Researcher: The target is HypC from Desulfovibrionales, a [NiFe] hydrogenase maturation protein.

Its sequence is: MCLAIPVQVVEFLEEGMVRVRVGESQTFLTASTMLLPVPSKIGDFLIVHAGFALHVLTEEEAMSSLSALREIADALNAKGTLDA

The starting design, a 68-residue minibinder, is: SSPAARARTIAILRAQIRWIEQLIREAEKNVAAGKDEDVGGGISDDQLVIIYKVLLRIYEEMLEENLQ

In silico complex, binder last:
């Protein structure tokens, strides 16, 4: 039901942590790669839940998800500016 | 439904809520600092705030249900 915004690996940190960029925004968070089945690399898109990266998305999956989220955000913005 | 499964669900929900709350705080900070300027075709920080505030309410409701 809930949307998963792809996050992109921008930096490796200590102890299996990575710095991620949320949806090509200026917002950065830290996530654990402890549960990833394969190593990630800089530029990879990940699905993160509860602070843990669960799997690596293909570029196509990430772009499709970001496009859908942008459409939802635009729709929410339009609804928020109209009282009816 | 088992006590152990319910406890795991609560722990996961709390962790997801904390992650979302931090995301909202960072995005709001960027908006306030004017860093959400038009820099490309990605998701803007003010759009992140809108989306994730809706998600936060949903996760908080799920947590409350599991605490009952």
């Amino acid at each position: 039901m809930c949307l998963a915004i792809p996050v992109q690996v921008v930096e490796f940190l200590e102890e299996g942590m990575v710095r991620v960029r949320v949806g090509e925004s200026q917002t950065f968070l830290t996530a654990s790669t402890m549960l990833l089945p394969v190593p990630s690399k800089i530029g990879d898109f990940l699905i993160v839940h509860a602070g843990f990266a669960l799997h690596v998305l293909t570029e196509e999956e990430a772009m499709s998800s970001l496009s859908a989220l942008r459409e939802i955000a635009d729709a929410l913005n339009a609804k928020g500016t109209l009282d009816a | 439904s088992s006590p152990a499964a319910r406890a795991r669900t609560i722990a996961i929900l709390r962790a997801q809520i904390r992650w979302i709350e931090q995301l909202i705080r960072e995005a709001e900070k960027n908006v306030a600092a004017g860093k959400d300027e038009d820099v490309g075709g990605g998701i803007s920080d003010d759009q992140l705030v809108i989306i994730y505030k809706v998600l936060l309410r949903i996760y908080e409701e799920m947590l409350e249900e599991n605490l009952q």

Where does it sit?

Modeller: Two binder helices and their connecting loop cover a site that includes the target's N-terminal residues, its strands and loops at V20–A31 and V48–G51, and its helix at L66–N77. The structures are predictions, and every change in binding is computed from them rather than measured.

Researcher: Call the best design so far the parent. What does I43L do in the binder's loop?

Modeller: It ranks better and becomes the parent. Isoleucine packs against target L69, while leucine also reaches I5, L66 and R70 and keeps the backbone hydrogen bond to G23. Branching farther from the backbone seems to suit this largely nonpolar pocket.

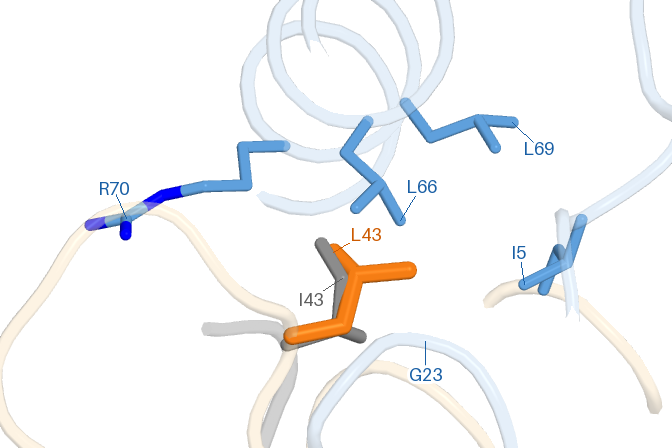
I43L beside target I5, G23, L66, L69 and R70, with the old side chain gray, the new one orange and target residues blue. In every panel, a dashed line is a polar contact in that particular model; a bond that most other predictions lack is treated as absent in the text.

Researcher: And Q16I, in helix 1?

Modeller: That is a poorer predicted binder. Glutamine rests against target H49 and A50 and hydrogen-bonds to the A50 backbone. Isoleucine cannot make that bond and only grazes A50, while binder Y59 loses target H49.

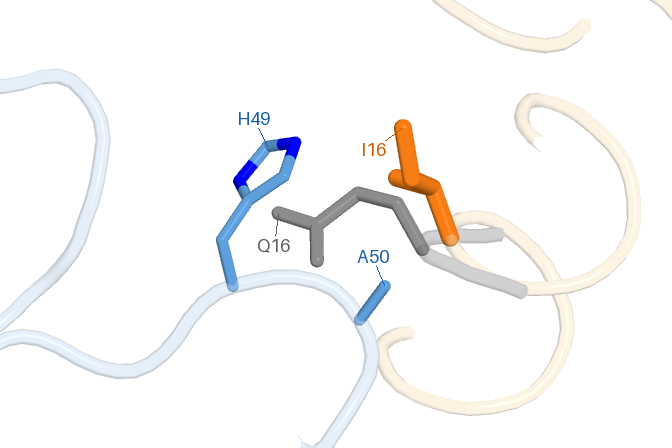
Q16I beside target H49 and A50.

Researcher: What about Q16D/S44D, in helix 1 and the loop?

Modeller: The pair ranks worse. Binder D16 still bonds to target A50, but neither it nor binder Y59 packs against H49, a loss shared with Q16I that may matter. Position 44 skims target S25 either way, and its effect is not isolated.

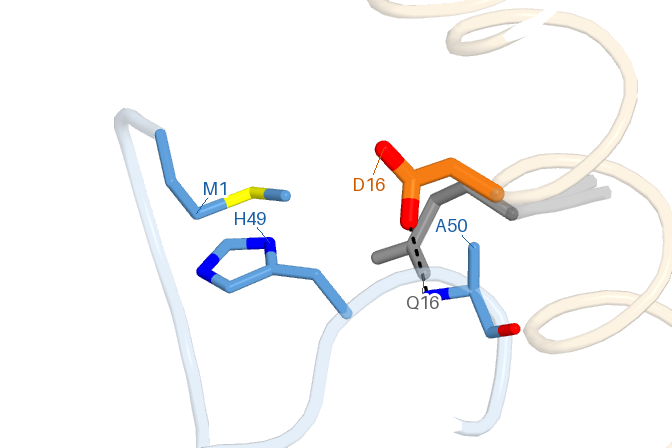
Q16D with target M1, H49 and A50.

Researcher: How does I50Q fare in helix 2?

Modeller: It ranks about the same, so the parent stays. Packing against target L76 and N77 gives way to a hydrogen bond with N77, apparently an even trade.

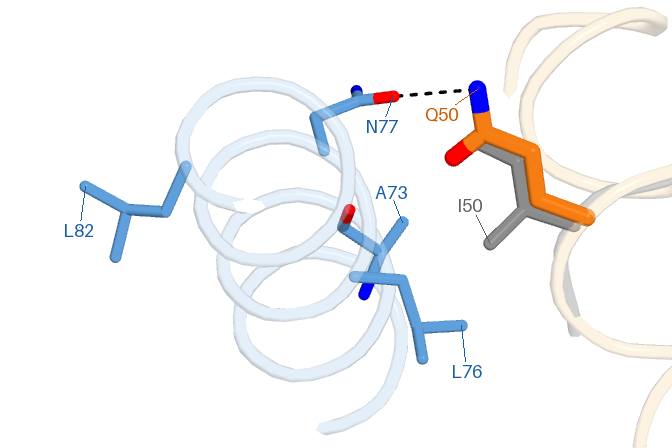
I50Q near target A73, L76, N77 and L82.

Researcher: And L23V/L55M, one replacement in each helix?

Modeller: This variant is a better predicted binder, and both replacements carry forward. Valine keeps target L29 but gives up V22, which binder Y52 now contacts. Methionine only brushes target L3, where leucine packs. These contacts do not clearly explain the gain, and neither replacement can take sole credit.

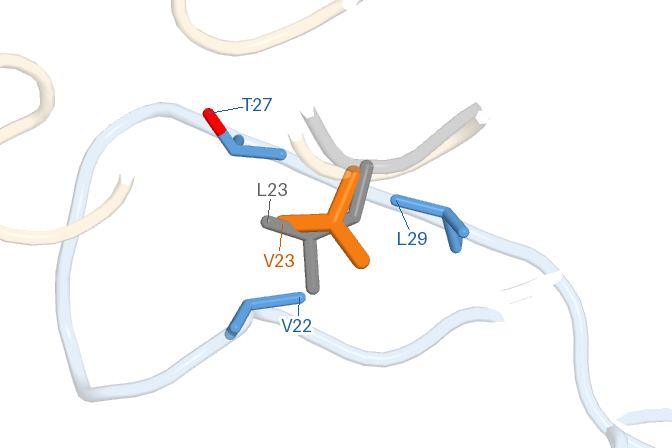
L23V beside target V22, T27 and L29.

Researcher: What happens with G42Q in the loop?

Modeller: It ranks worse. Glycine lightly touches target G23, E24 and R70, whereas glutamine packs and hydrogen-bonds with E24 and bonds to R70 through its backbone. The added contacts do not explain the drop; perhaps the loop needs glycine's flexibility.

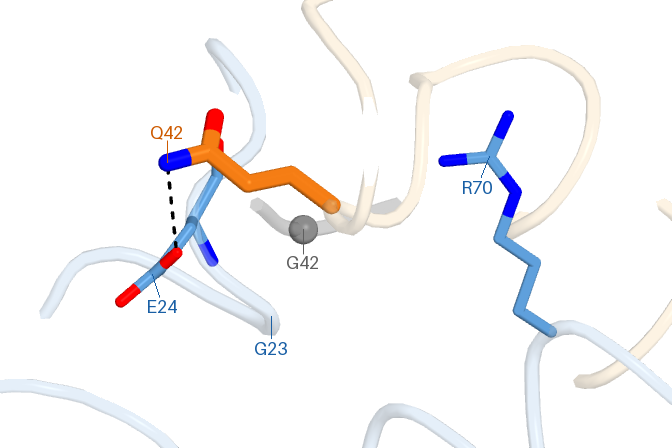
G42Q with target G23, E24 and R70.

Researcher: And W19L/G42Y, in helix 1 and the loop?

Modeller: Together they rank far worse. Tryptophan spans target L29, A31, V48 and G51, of which leucine keeps only L29. Tyrosine adds packing against target E24, M63 and L66. Losing the broad ring is a plausible cost, though losing glycine may also contribute.

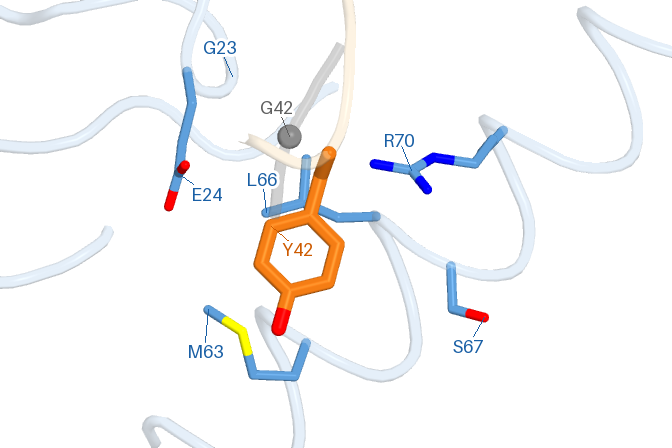
G42Y among target residues including E24, M63, L66 and R70.

Researcher: What does I51M do in helix 2?

Modeller: The ranking is essentially unchanged, and isoleucine stays. Methionine keeps target A73 and exchanges I5 and L69 for I72, so the nonpolar gains and losses may cancel.

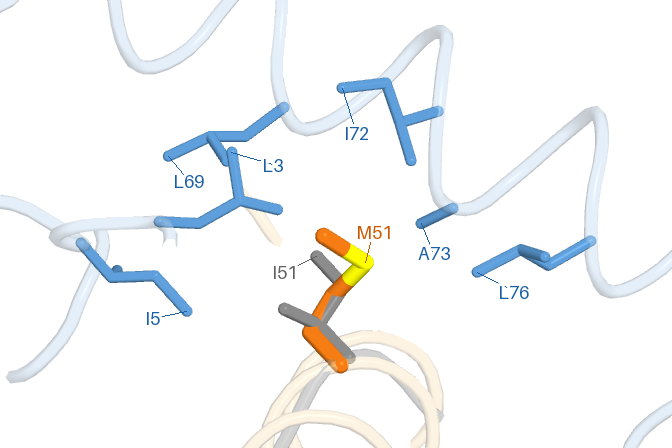
I51M with target L3, I5, L69, I72, A73 and L76.

Researcher: How about W19E/V23L, both in helix 1?

Modeller: That is a far poorer predicted binder. Glutamate hardly reaches the nonpolar target patch that tryptophan covers, and brings a charge to it. Position 23 meets target L29 either way. Both variants lacking W19 fall sharply, which suggests the ring matters, although neither changes it alone.

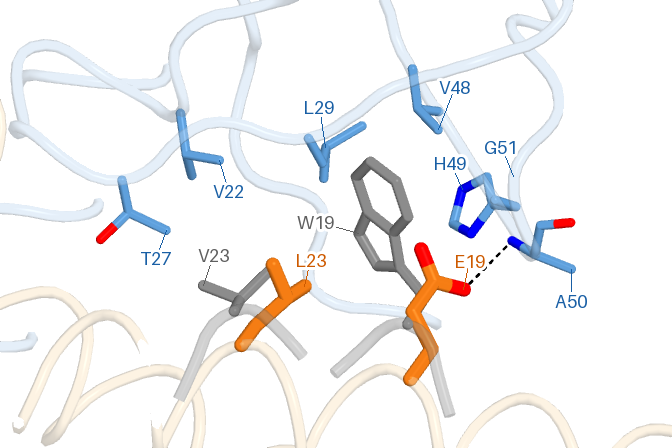
W19E/V23L near target V22, T27, L29 and V48–G51.

Researcher: And I51R, in helix 2?

Modeller: It ranks far worse. Isoleucine sits against target I5, L69 and A73, while the arginine variant cannot be placed reliably, so its contacts are unknown. A long, charged side chain probably fits badly among those nonpolar residues.

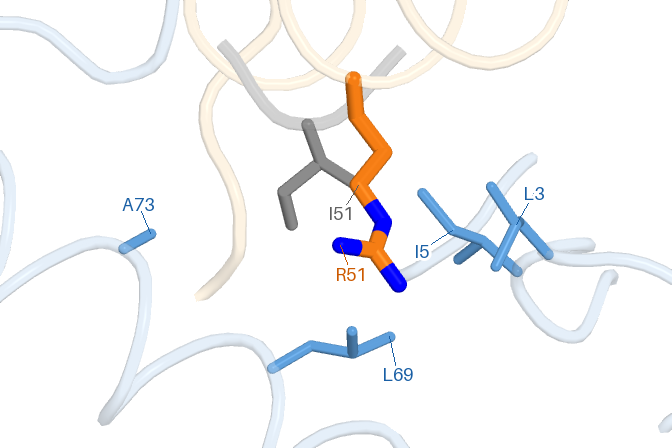
I51R with target L3, I5, L69 and A73.

Researcher: What about I51L at the same position?

Modeller: Leucine ranks better and joins the parent. It keeps target I5, L69 and A73 and adds I72, apparently filling the patch more fully than isoleucine or methionine. Elsewhere, binder M55 settles against target L3, and binder L43 loses target I5.

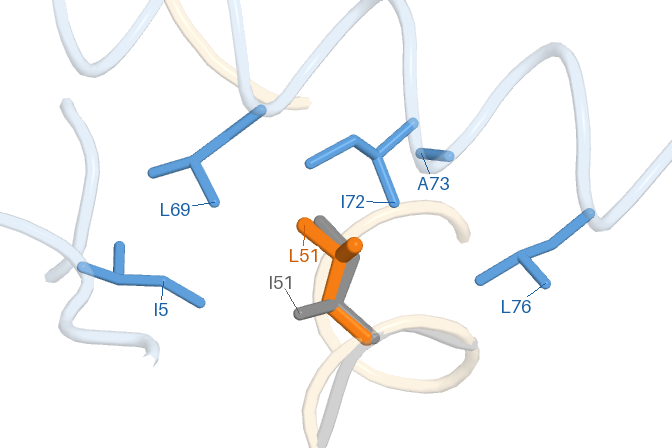
I51L among target I5, L69, I72, A73 and L76.

Researcher: How does Q47R fare, also in helix 2?

Modeller: It gives a better predicted binder and is kept. Glutamine touches target A73 and hydrogen-bonds to D74. Arginine lies along A73 and N77 and forms a salt bridge with D74, which seems to outweigh its closeness to the positive charge of target R70.

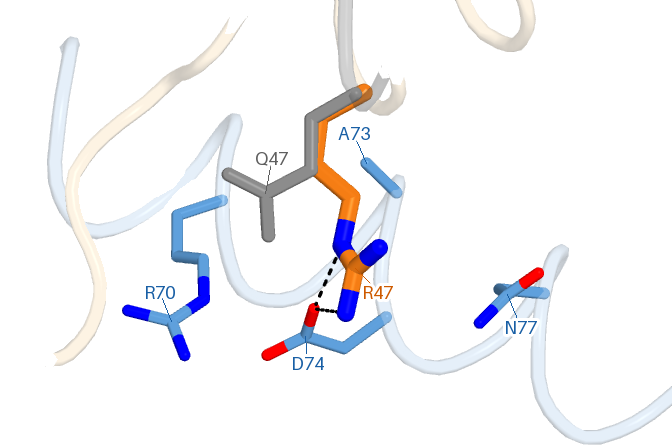
Q47R beside target R70, A73, D74 and N77.

Researcher: And A27Y, in helix 1?

Modeller: This one ranks worse. Tyrosine packs against target T27 and L29, in place of alanine's backbone hydrogen bond to T27. Binder W19 loses target L29, and binder A15 and Q16 lose their packing against A50, so the bulky ring may shift the helix.

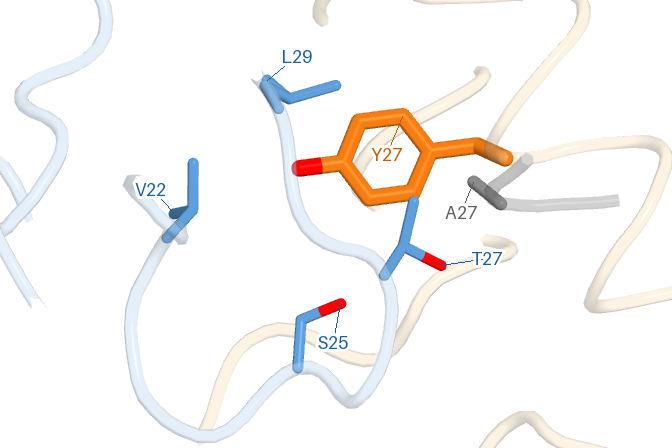
A27Y near target V22, S25, T27 and L29.

Researcher: What does L43F do in the loop?

Modeller: It is a much poorer predicted binder. Phenylalanine retains target L66, L69 and R70 and adds I5 and G23, but the backbone hydrogen bonds to target E24 disappear. The ring may be too large to fit without displacing the loop.

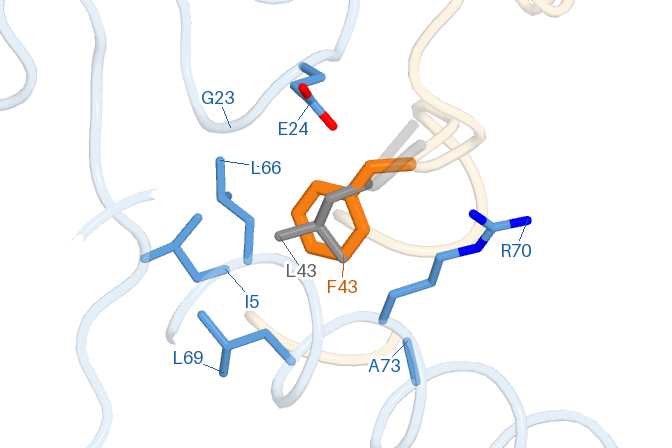
L43F among target residues including I5, G23, E24, L66, L69 and R70.

Researcher: And I50V, in helix 2?

Modeller: It ranks roughly level with the parent, which stays. Valine holds target L76 and lets go of N77. As with I50Q, the position appears tolerant.

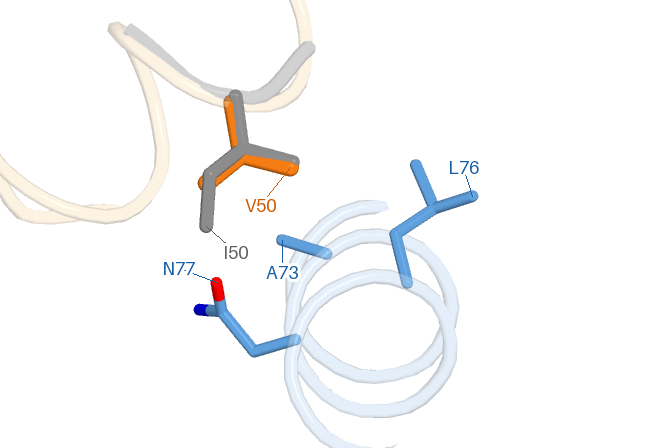
I50V beside target A73, L76 and N77.

Researcher: What about L43D in the loop?

Modeller: Aspartate ranks far worse. Leucine's packing against target L66, L69 and R70 and its backbone bonds to E24 vanish, leaving no stable contact. A short, charged side chain probably cannot settle in this pocket.

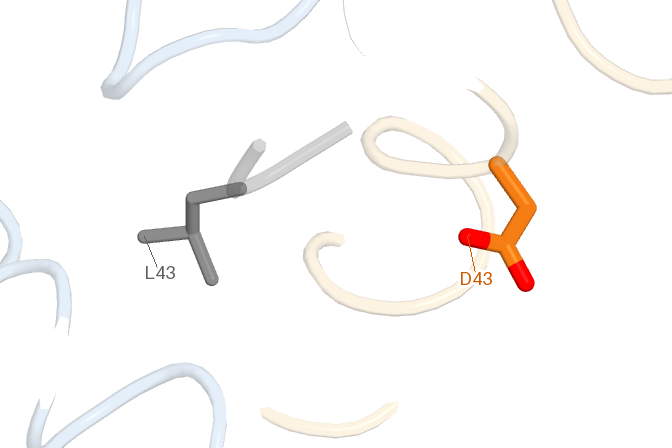
L43D, with the old binder laid onto the new pose and no target residue close enough to draw.

Researcher: How does L48S fare in helix 2?

Modeller: The result is a far poorer predicted binder. Leucine presses against target V22 and S25, while serine only grazes them and I5. It is likely too small and polar to fill that space.

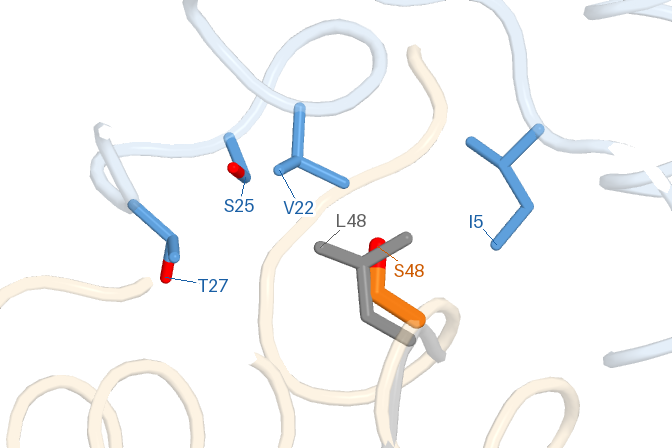
L48S with target I5, V22, S25 and T27.

Researcher: And D45V, in the same helix?

Modeller: It ranks worse. Aspartate lies against target S25 and Q26 and hydrogen-bonds to T27 and the Q26 backbone. Valine's side chain cannot accept those bonds and makes no lasting contact, which presumably loosens the hold on this target loop.

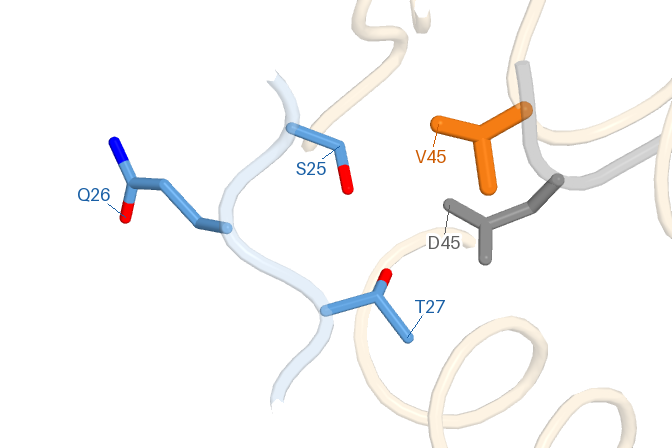
D45V beside target S25, Q26 and T27.

Researcher: Which design is best overall?

Modeller: The one carrying L23V/I43L/Q47R/I51L/L55M. It ranks far better than the start, and its interface is predicted with confidence.

Its sequence is: SSPAARARTIAILRAQIRWIEQVIREAEKNVAAGKDEDVGGGLSDDRLVILYKVMLRIYEEMLEENLQ

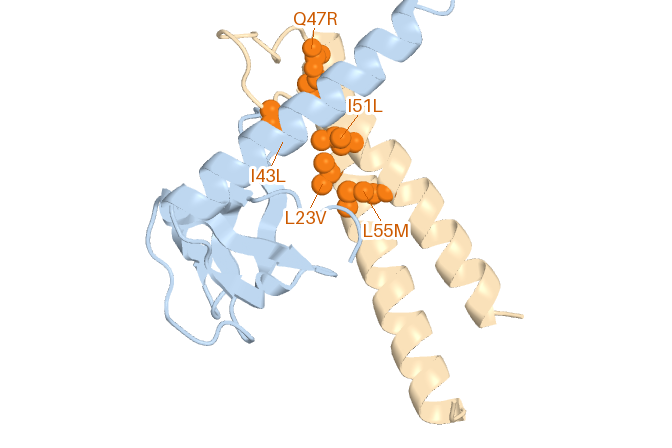
The final complex, with the target pale blue, the binder pale orange and the side chains that differ from the start as orange spheres.

Researcher: What does this target want from a binder?

Modeller: The predictions favor a closely fitted nonpolar core. That means leucine at binder position 43 against target L66 and L69, at 48 against V22, and at 51 against I5, L69, I72 and A73. Tryptophan at 19 appears to suit the patch around target L29 and V48, though that evidence comes from paired replacements, as does the support for binder V23 and M55.

Around the core, they favor matched polar partners: binder Q16 at target H49 and A50, binder D45 at target Q26 and T27, and binder R47 opposite target D74. Binder position 50 accepts isoleucine, valine or glutamine, while 27 and 42 seem best kept small. The predictions disfavor charge at 43, 51 and probably 19, an aromatic ring at 43, a small polar residue at 48, and nonpolar replacements at 16 or 45.